An exposed hydrophobic helix with charged residues at both ends poses a double problem: a binder has to cover leucine and phenylalanine side chains without stranding the neighbouring charges away from water. That was the site here, on a YCII-related domain-containing protein, and the starting design was a three-helix minibinder of 85 residues.

Target sequence: MRALLARFLMKYLMFYELAADGLSKAQANFPAHQARLVEFHKAGTLLMAGPYGAPPIGAIGIFTSRAAAEAFVAGDPFVINGVVGKYSIHDWSEALAP

Starting binder: SNHHHHEFDDEDIILLSRVYRSAKQQAKIIGGGNPKLFRQLKQMMKIIKKAIKLIKKLLKGDEEKQEEIEELIEELERILEEILQ

Predicted starting complex, target first:
């Protein structure tokens, strides 16, 4: 019981860091990036996402599986077209949920 | 069935409650976008609610609830395995 419950509570935190010239490319790539966010969100694999910094210096996303986070990154126009310079994915234990 | 009973305690209630809230949040997010997962999450929430109620009775001394709780947990585990693959 407890092991399966703990696996269900495990989430995966994705970090993006913008490339040095990433903001100059963001506008052109944003519609396709936004559509991908909505797709994964509606599928239930992406729970929350948003940029950090003002102006933006990166973004985070919270995923229900490592596979979903990796798939999102692999096909993300922001990664493919150089808006994002670096990413990482971390285990994130959900201790408190809304 | 099992050959020795699982000893349920308050930690089980805490963990089941966290999963209930997480499942509820995920169900709200997906809505109609993933009908199979939505149904599985709603089934989990029903099972968890019943299990918590019965575990609380068990912990107050109602030992006859043990078998019903174990049946609910087996059903919950089957759904979790399908979701988590």
């Amino acid at each position: 019981m407890r092991a399966l419950l703990a696996r269900f509570l495990m989430k995966y935190l994705m970090f993006y860091e913008l490339a040095a010239d990433g903001l100059s490319k963001a506008q052109a790539n944003f519609p396709a990036h936004q559509a991908r966010l909505v797709e994964f969100h509606k599928a239930g694999t992406l729970l929350m996402a948003g940029p950090y910094g003002a102006p933006p210096i990166g973004a985070i996303g919270i995923f229900t599986s490592r596979a979903a986070a990796e798939a999102f990154v692999a096909g993300d126009p922001f990664v493919i077209n150089g808006v994002v310079g670096k990413y990482s994915i971390h285990d994130w234990s959900e201790a408190l949920a809304p | 069935s099992n050959h020795h009973h699982h000893e349920f305690d308050d930690e089980d209630i805490i963990l089941l409650s966290r999963v209930y809230r997480s499942a509820k949040q995920q169900a709200k997010i997906i809505g109609g976008g993933n009908p199979k997962l939505f149904r599985q999450l709603k089934q989990m929430m029903k099972i968890i609610k019943k299990a918590i109620k019965l575990i609380k009775k068990l912990l107050k001394g109602d030992e006859e609830k043990q078998e019903e709780i174990e049946e609910l947990i087996e059903e919950l585990e089957r759904i979790l395995e399908e979701i988590l693959q």

All structures, and every verdict on whether binding rose, fell or held, came from computation rather than measurement.

In the starting model, binder helix 1 ran along the target's Arg2, Leu5, Phe8 and Leu9 and continued to its His41, Gly44 and Leu47. Helix 2 also met target Phe8, while helix 3 covered target Met1, Leu4, Arg7 and Phe8. Each round was built on, and compared with, the current lead, initially the starting design.

Round 1 tried E11L, and predicted affinity stayed about level. Binder Glu11 had formed a salt bridge with target Arg2, whereas leucine simply rested against it. The binder's Asp9 and Asp12 still paired with that arginine, which probably made Glu11 dispensable. The replacement was not kept.

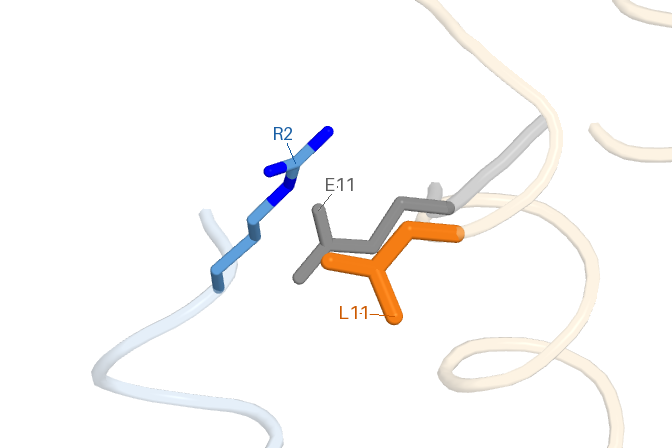
E11L beside target Arg2, with the old side chain in gray, the new one in orange and the target in blue. Here and below, any dashes link polar atoms that lie close in one sampled model; only those that persist from model to model count as bonds in the text.

In round 2, D12G+I83M performed much like the current lead in silico and was set aside. Glycine gave up Asp12's contact with target Met1 and its salt bridge to target Arg2, and binder Glu11 lost its bridge too. Met83 settled against target Phe8, which isoleucine had only grazed. The loss and gain may have cancelled, or neither may have mattered much.

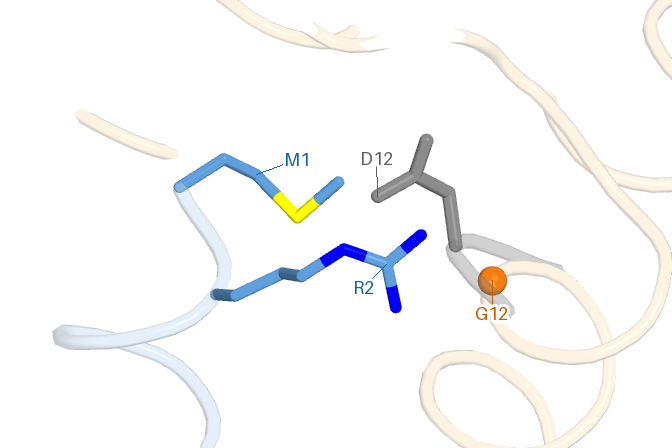
D12G with target Met1 and Arg2.

Round 3 brought Q26R, and predicted affinity increased sharply. On binder helix 1, Gln26 had merely brushed the target's Phe8, Lys11, Leu47 and Thr64. Arginine made firm contact with Phe8 and Thr64. Its long side chain offers a hydrocarbon stretch and a flat guanidinium group, both useful beside an aromatic ring, so better reach is a plausible explanation. Binder Ile83 also engaged target Phe8 as Leu84 let go, and binder Ser22 lost a hydrogen bond to target Glu94. This design became the current lead.

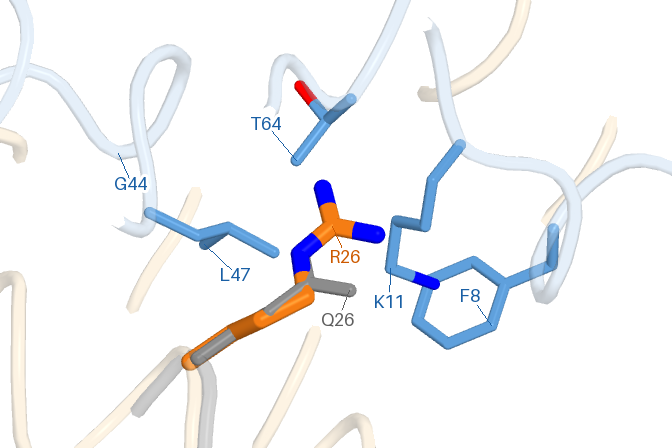
Q26R among target Phe8, Lys11, Gly44, Leu47 and Thr64.

For I29V+I83W in round 4, the predicted effect was strongly negative. Val29 still touched target His41 and Trp83 still touched target Phe8, but binder Asn34 lost its packing and backbone hydrogen bond with target Ala43. A new hydrogen bond from binder Arg26 to the target Phe8 backbone did not compensate. Either the shorter valine or the bulky tryptophan could have disturbed the fit, and both were discarded.

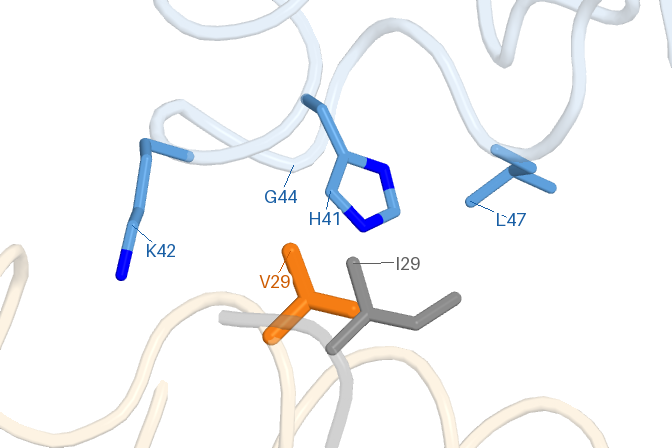
I29V with target His41, Lys42, Gly44 and Leu47.

Round 5's R18M+L80V underperformed in silico and was dropped. Methionine preserved Arg18's contact with target Leu9 but could not supply its hydrogen bond to the target Glu94 backbone. Val80, on helix 3, met target Leu4 and Phe8 as leucine had, with less hydrocarbon to offer. Binder Leu16 and Ala23 also lost contact with target Leu5 and Phe8, respectively. The missing bond, looser packing or both may have been responsible.

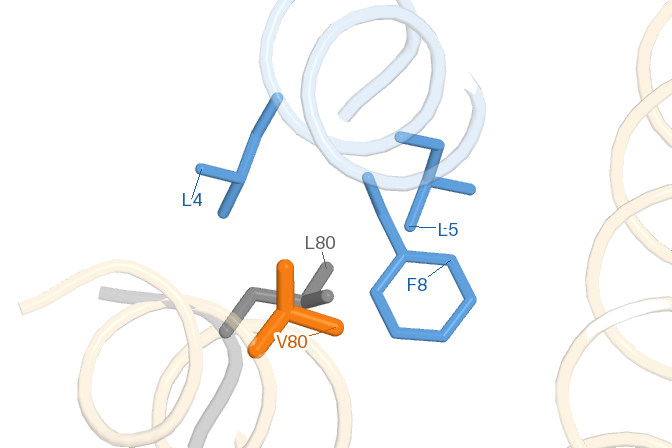
L80V with target Leu4, Leu5 and Phe8.

With R26N+I83A in round 6, the design was far less likely to bind, by the model. Asn26 lay against target Leu47 instead of Phe8 and Thr64, and Ala83 no longer held any consistent contact. Both replacements thus withdrew cover from target Phe8, a likely cause, although their shares could not be separated. Neither went forward.

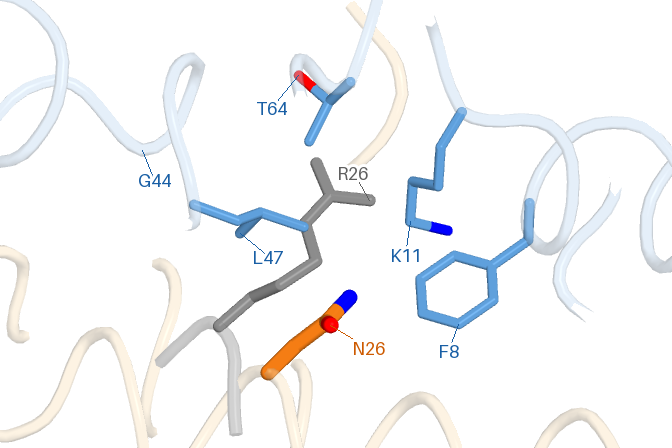
R26N among target Phe8, Lys11, Gly44, Leu47 and Thr64.

Round 7 tested V19Y+A23W, and predicted affinity decreased steeply. Val19 had nestled among target Leu5, Phe8 and Leu9, with Ala23 against Phe8 one helical turn later. The model could not place the variant reliably, so there were no new contacts to interpret. Large aromatic side chains probably needed more room than this closely fitted face allowed, and the pair was rejected.

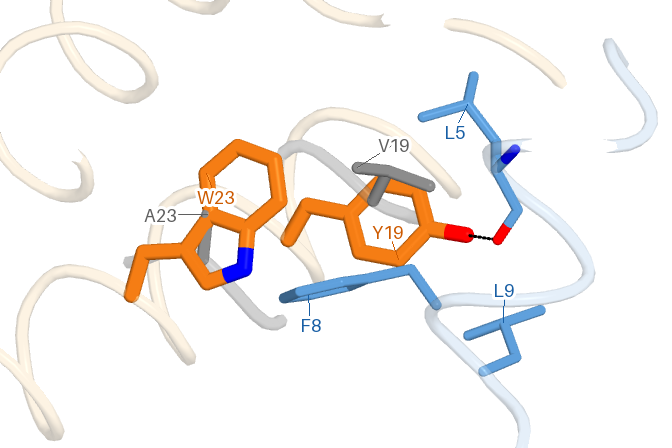
V19Y+A23W with target Leu5, Phe8 and Leu9.

E11A, in round 8, had an essentially neutral predicted effect and was not adopted. Alanine lost the glutamate's packing and salt bridge with target Arg2 and hardly reached it. Together with E11L, this suggested that binder position 11 needed neither charge nor bulk while the nearby aspartates remained.

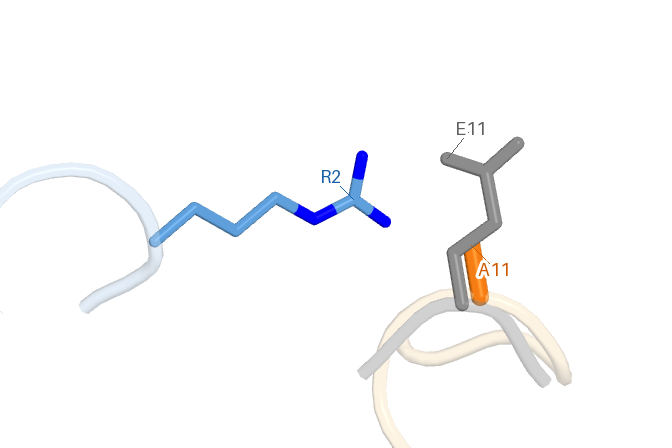
E11A beside target Arg2.

Round 9 introduced E77L, leaving predicted affinity about where it was. On helix 3, leucine kept the glutamate's contacts with target Met1 and Leu4 but lost the hydrogen bond to the Met1 backbone. Hydrophobic contact may have offset a bond that had to compete with water anyway. The current lead kept Glu77.

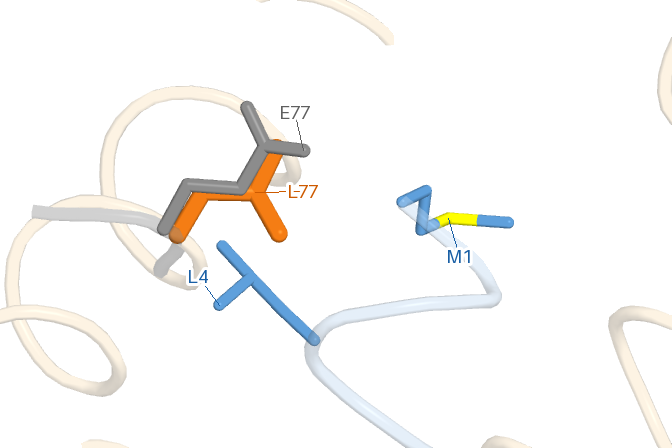
E77L with target Met1 and Leu4.

In round 10, R26D underperformed by a wide margin in silico and was rejected. Like asparagine, aspartate sat against target Leu47 and gave up Phe8 and Thr64, and binder Asn34 again lost its packing against target Ala43. This time position 26 alone accounted for the decline. Since neutral glutamine had also fared much worse than arginine, insufficient reach seemed a more general explanation than negative charge.

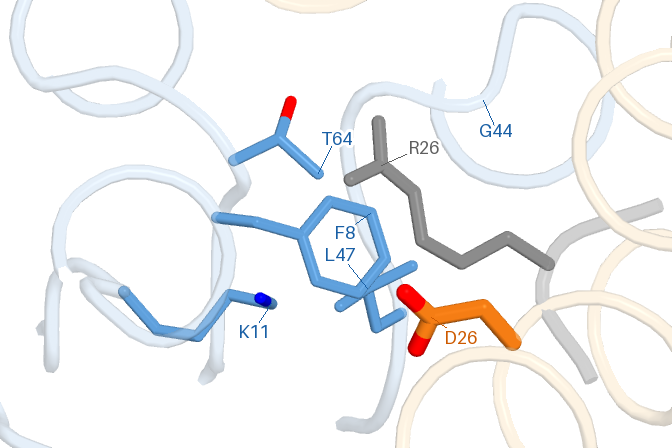
R26D among target Phe8, Lys11, Gly44, Leu47 and Thor64.

After E81V in round 11, the design was about as likely to bind as before, by the model. Both side chains leaned on target Leu4 from helix 3, which suggested that the carboxylate contributed little there. The current lead was unchanged.

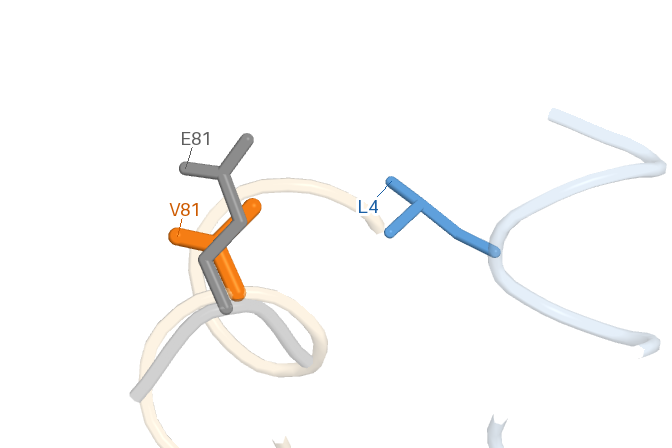
E81V beside target Leu4.

Round 12 combined S22E+I30V, and the predicted effect was positive. Ser22 had only skimmed the target's Phe8, Leu9 and Lys11. Glutamate lay against the first two and formed a salt bridge with the lysine, despite coming close to the like charge of target Glu94. Val30 preserved isoleucine's contact with target Gly44, and binder Arg26 gained a hydrogen bond to the target Phe8 backbone. The contacts pointed toward Glu22, but neither replacement was made alone, so the gain belonged to the pair. Both entered the current lead.

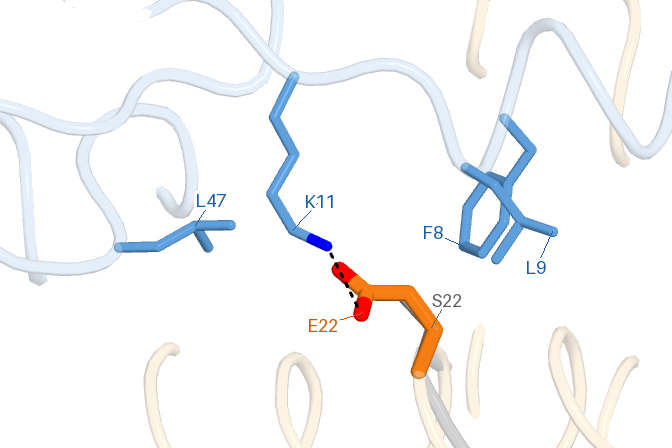
S22E with target Phe8, Leu9, Lys11 and Leu47.

Round 13 made L16A+I29V, which decreased predicted affinity and was not retained. Ala16 scarcely reached target Leu5, which leucine had covered, while Val29 kept isoleucine's contacts with target His41 and Leu47. Less buried hydrophobic surface was a reasonable explanation. I29V had now appeared in two unfavorable pairs, which cast suspicion on it without isolating its effect.

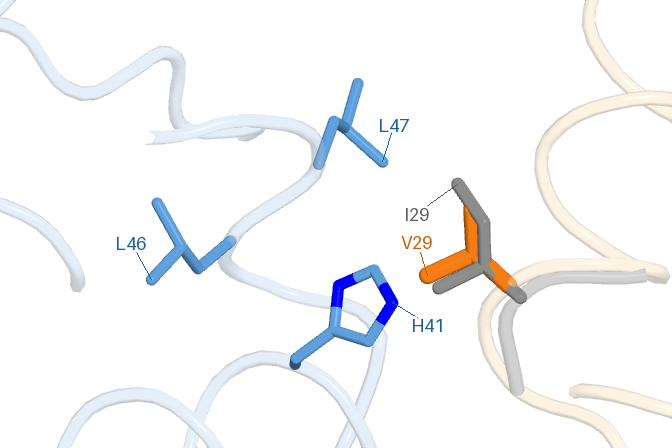
I29V with target His41, Leu46 and Leu47.

H5T, in round 14, made no appreciable difference in silico and was left out. Neither histidine nor threonine, in the binder's N-terminal loop, held a lasting contact with the target. Binder Val30 lost touch with target Gly44 in this model, at no evident cost.

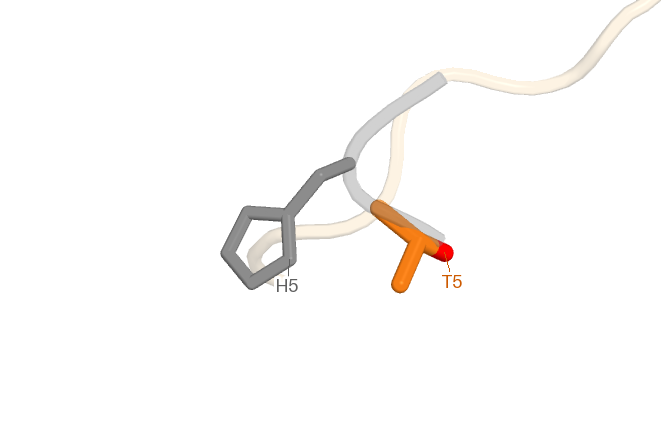
H5T, with no target residue near enough to draw.

Round 15 tried E22I, and predicted affinity decreased greatly. Isoleucine still lay against target Phe8 and Leu9 and removed the charge conflict with target Glu94, but it forfeited the salt bridge to target Lys11. Binder Ile29 and Val30 also lost contact with target Leu47 and Gly44, respectively. Hydrophobic contact alone apparently could not replace the charge pairing, and the branched side chain may have fitted less well. Glu22 stayed.

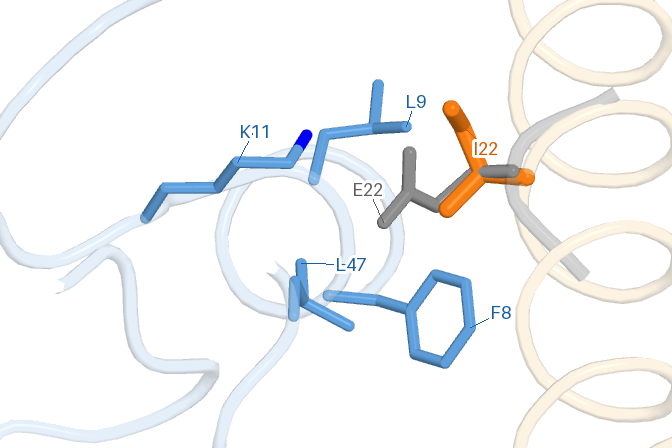
E22I with target Phe8, Leu9, Lys11 and Leu47.

In round 16, E7D+I73L roughly matched the current lead in silico and was not taken up. Binder loop position 7 had no stable target contact with either acid. Leu73, on helix 3, only grazed target Met1, where isoleucine had packed. The binder's own Phe8 and Asp12 also left Met1, and its Glu77 lost the backbone hydrogen bond there, suggesting that a close grip on the target's first residue mattered little.

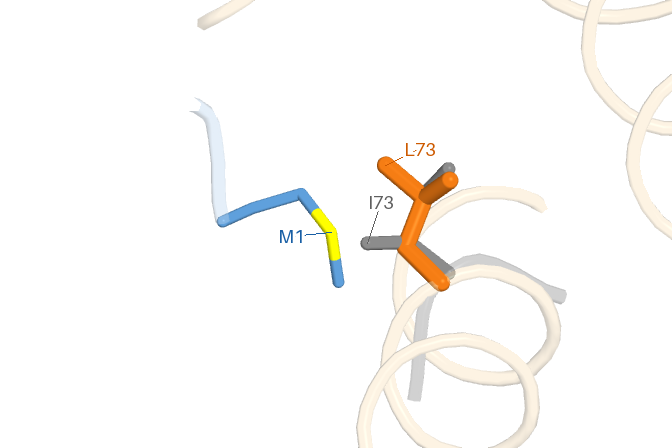
I73L beside target Met1.

The best design overall was the one from round 12, carrying S22E+Q26R+I30V. It far outperformed the starting binder in silico, and its interface was predicted with confidence.

Final binder: SNHHHHEFDDEDIILLSRVYREAKQRAKIVGGGNPKLFRQLKQMMKIIKKAIKLIKKLLKGDEEKQEEIEELIEELERILEEILQ

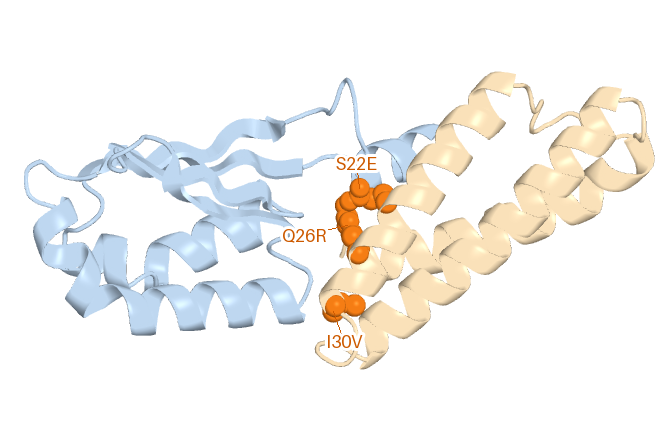
The final complex, with the target in pale blue, the binder in pale orange and the side chains of S22E+Q26R+I30V as orange spheres.

Taken together, the predictions favored a binder that surrounded target Phe8 while satisfying the polar groups beside it. The clearest preferences were on binder helix 1: a long arginine at 26, reaching target Phe8, Leu47 and Thr64 and bonding to the Phe8 backbone, and a glutamate at 22, combining packing with a salt bridge to target Lys11. Around them, the favored binder kept compact Val19 and Ala23, aliphatic Leu16, Ile29, Val30, Leu80 and Ile83, and Arg18 for the target Glu94 backbone, although the evidence for these came only from paired replacements. Binder positions 11, 73, 77 and 81 tolerated the alternatives tried. The predictions argued against short side chains at 26, exchanging the charge at 22 for a branched hydrophobe, crowding 19 and 23 together with aromatics, and trimming 16 and 29 at the same time.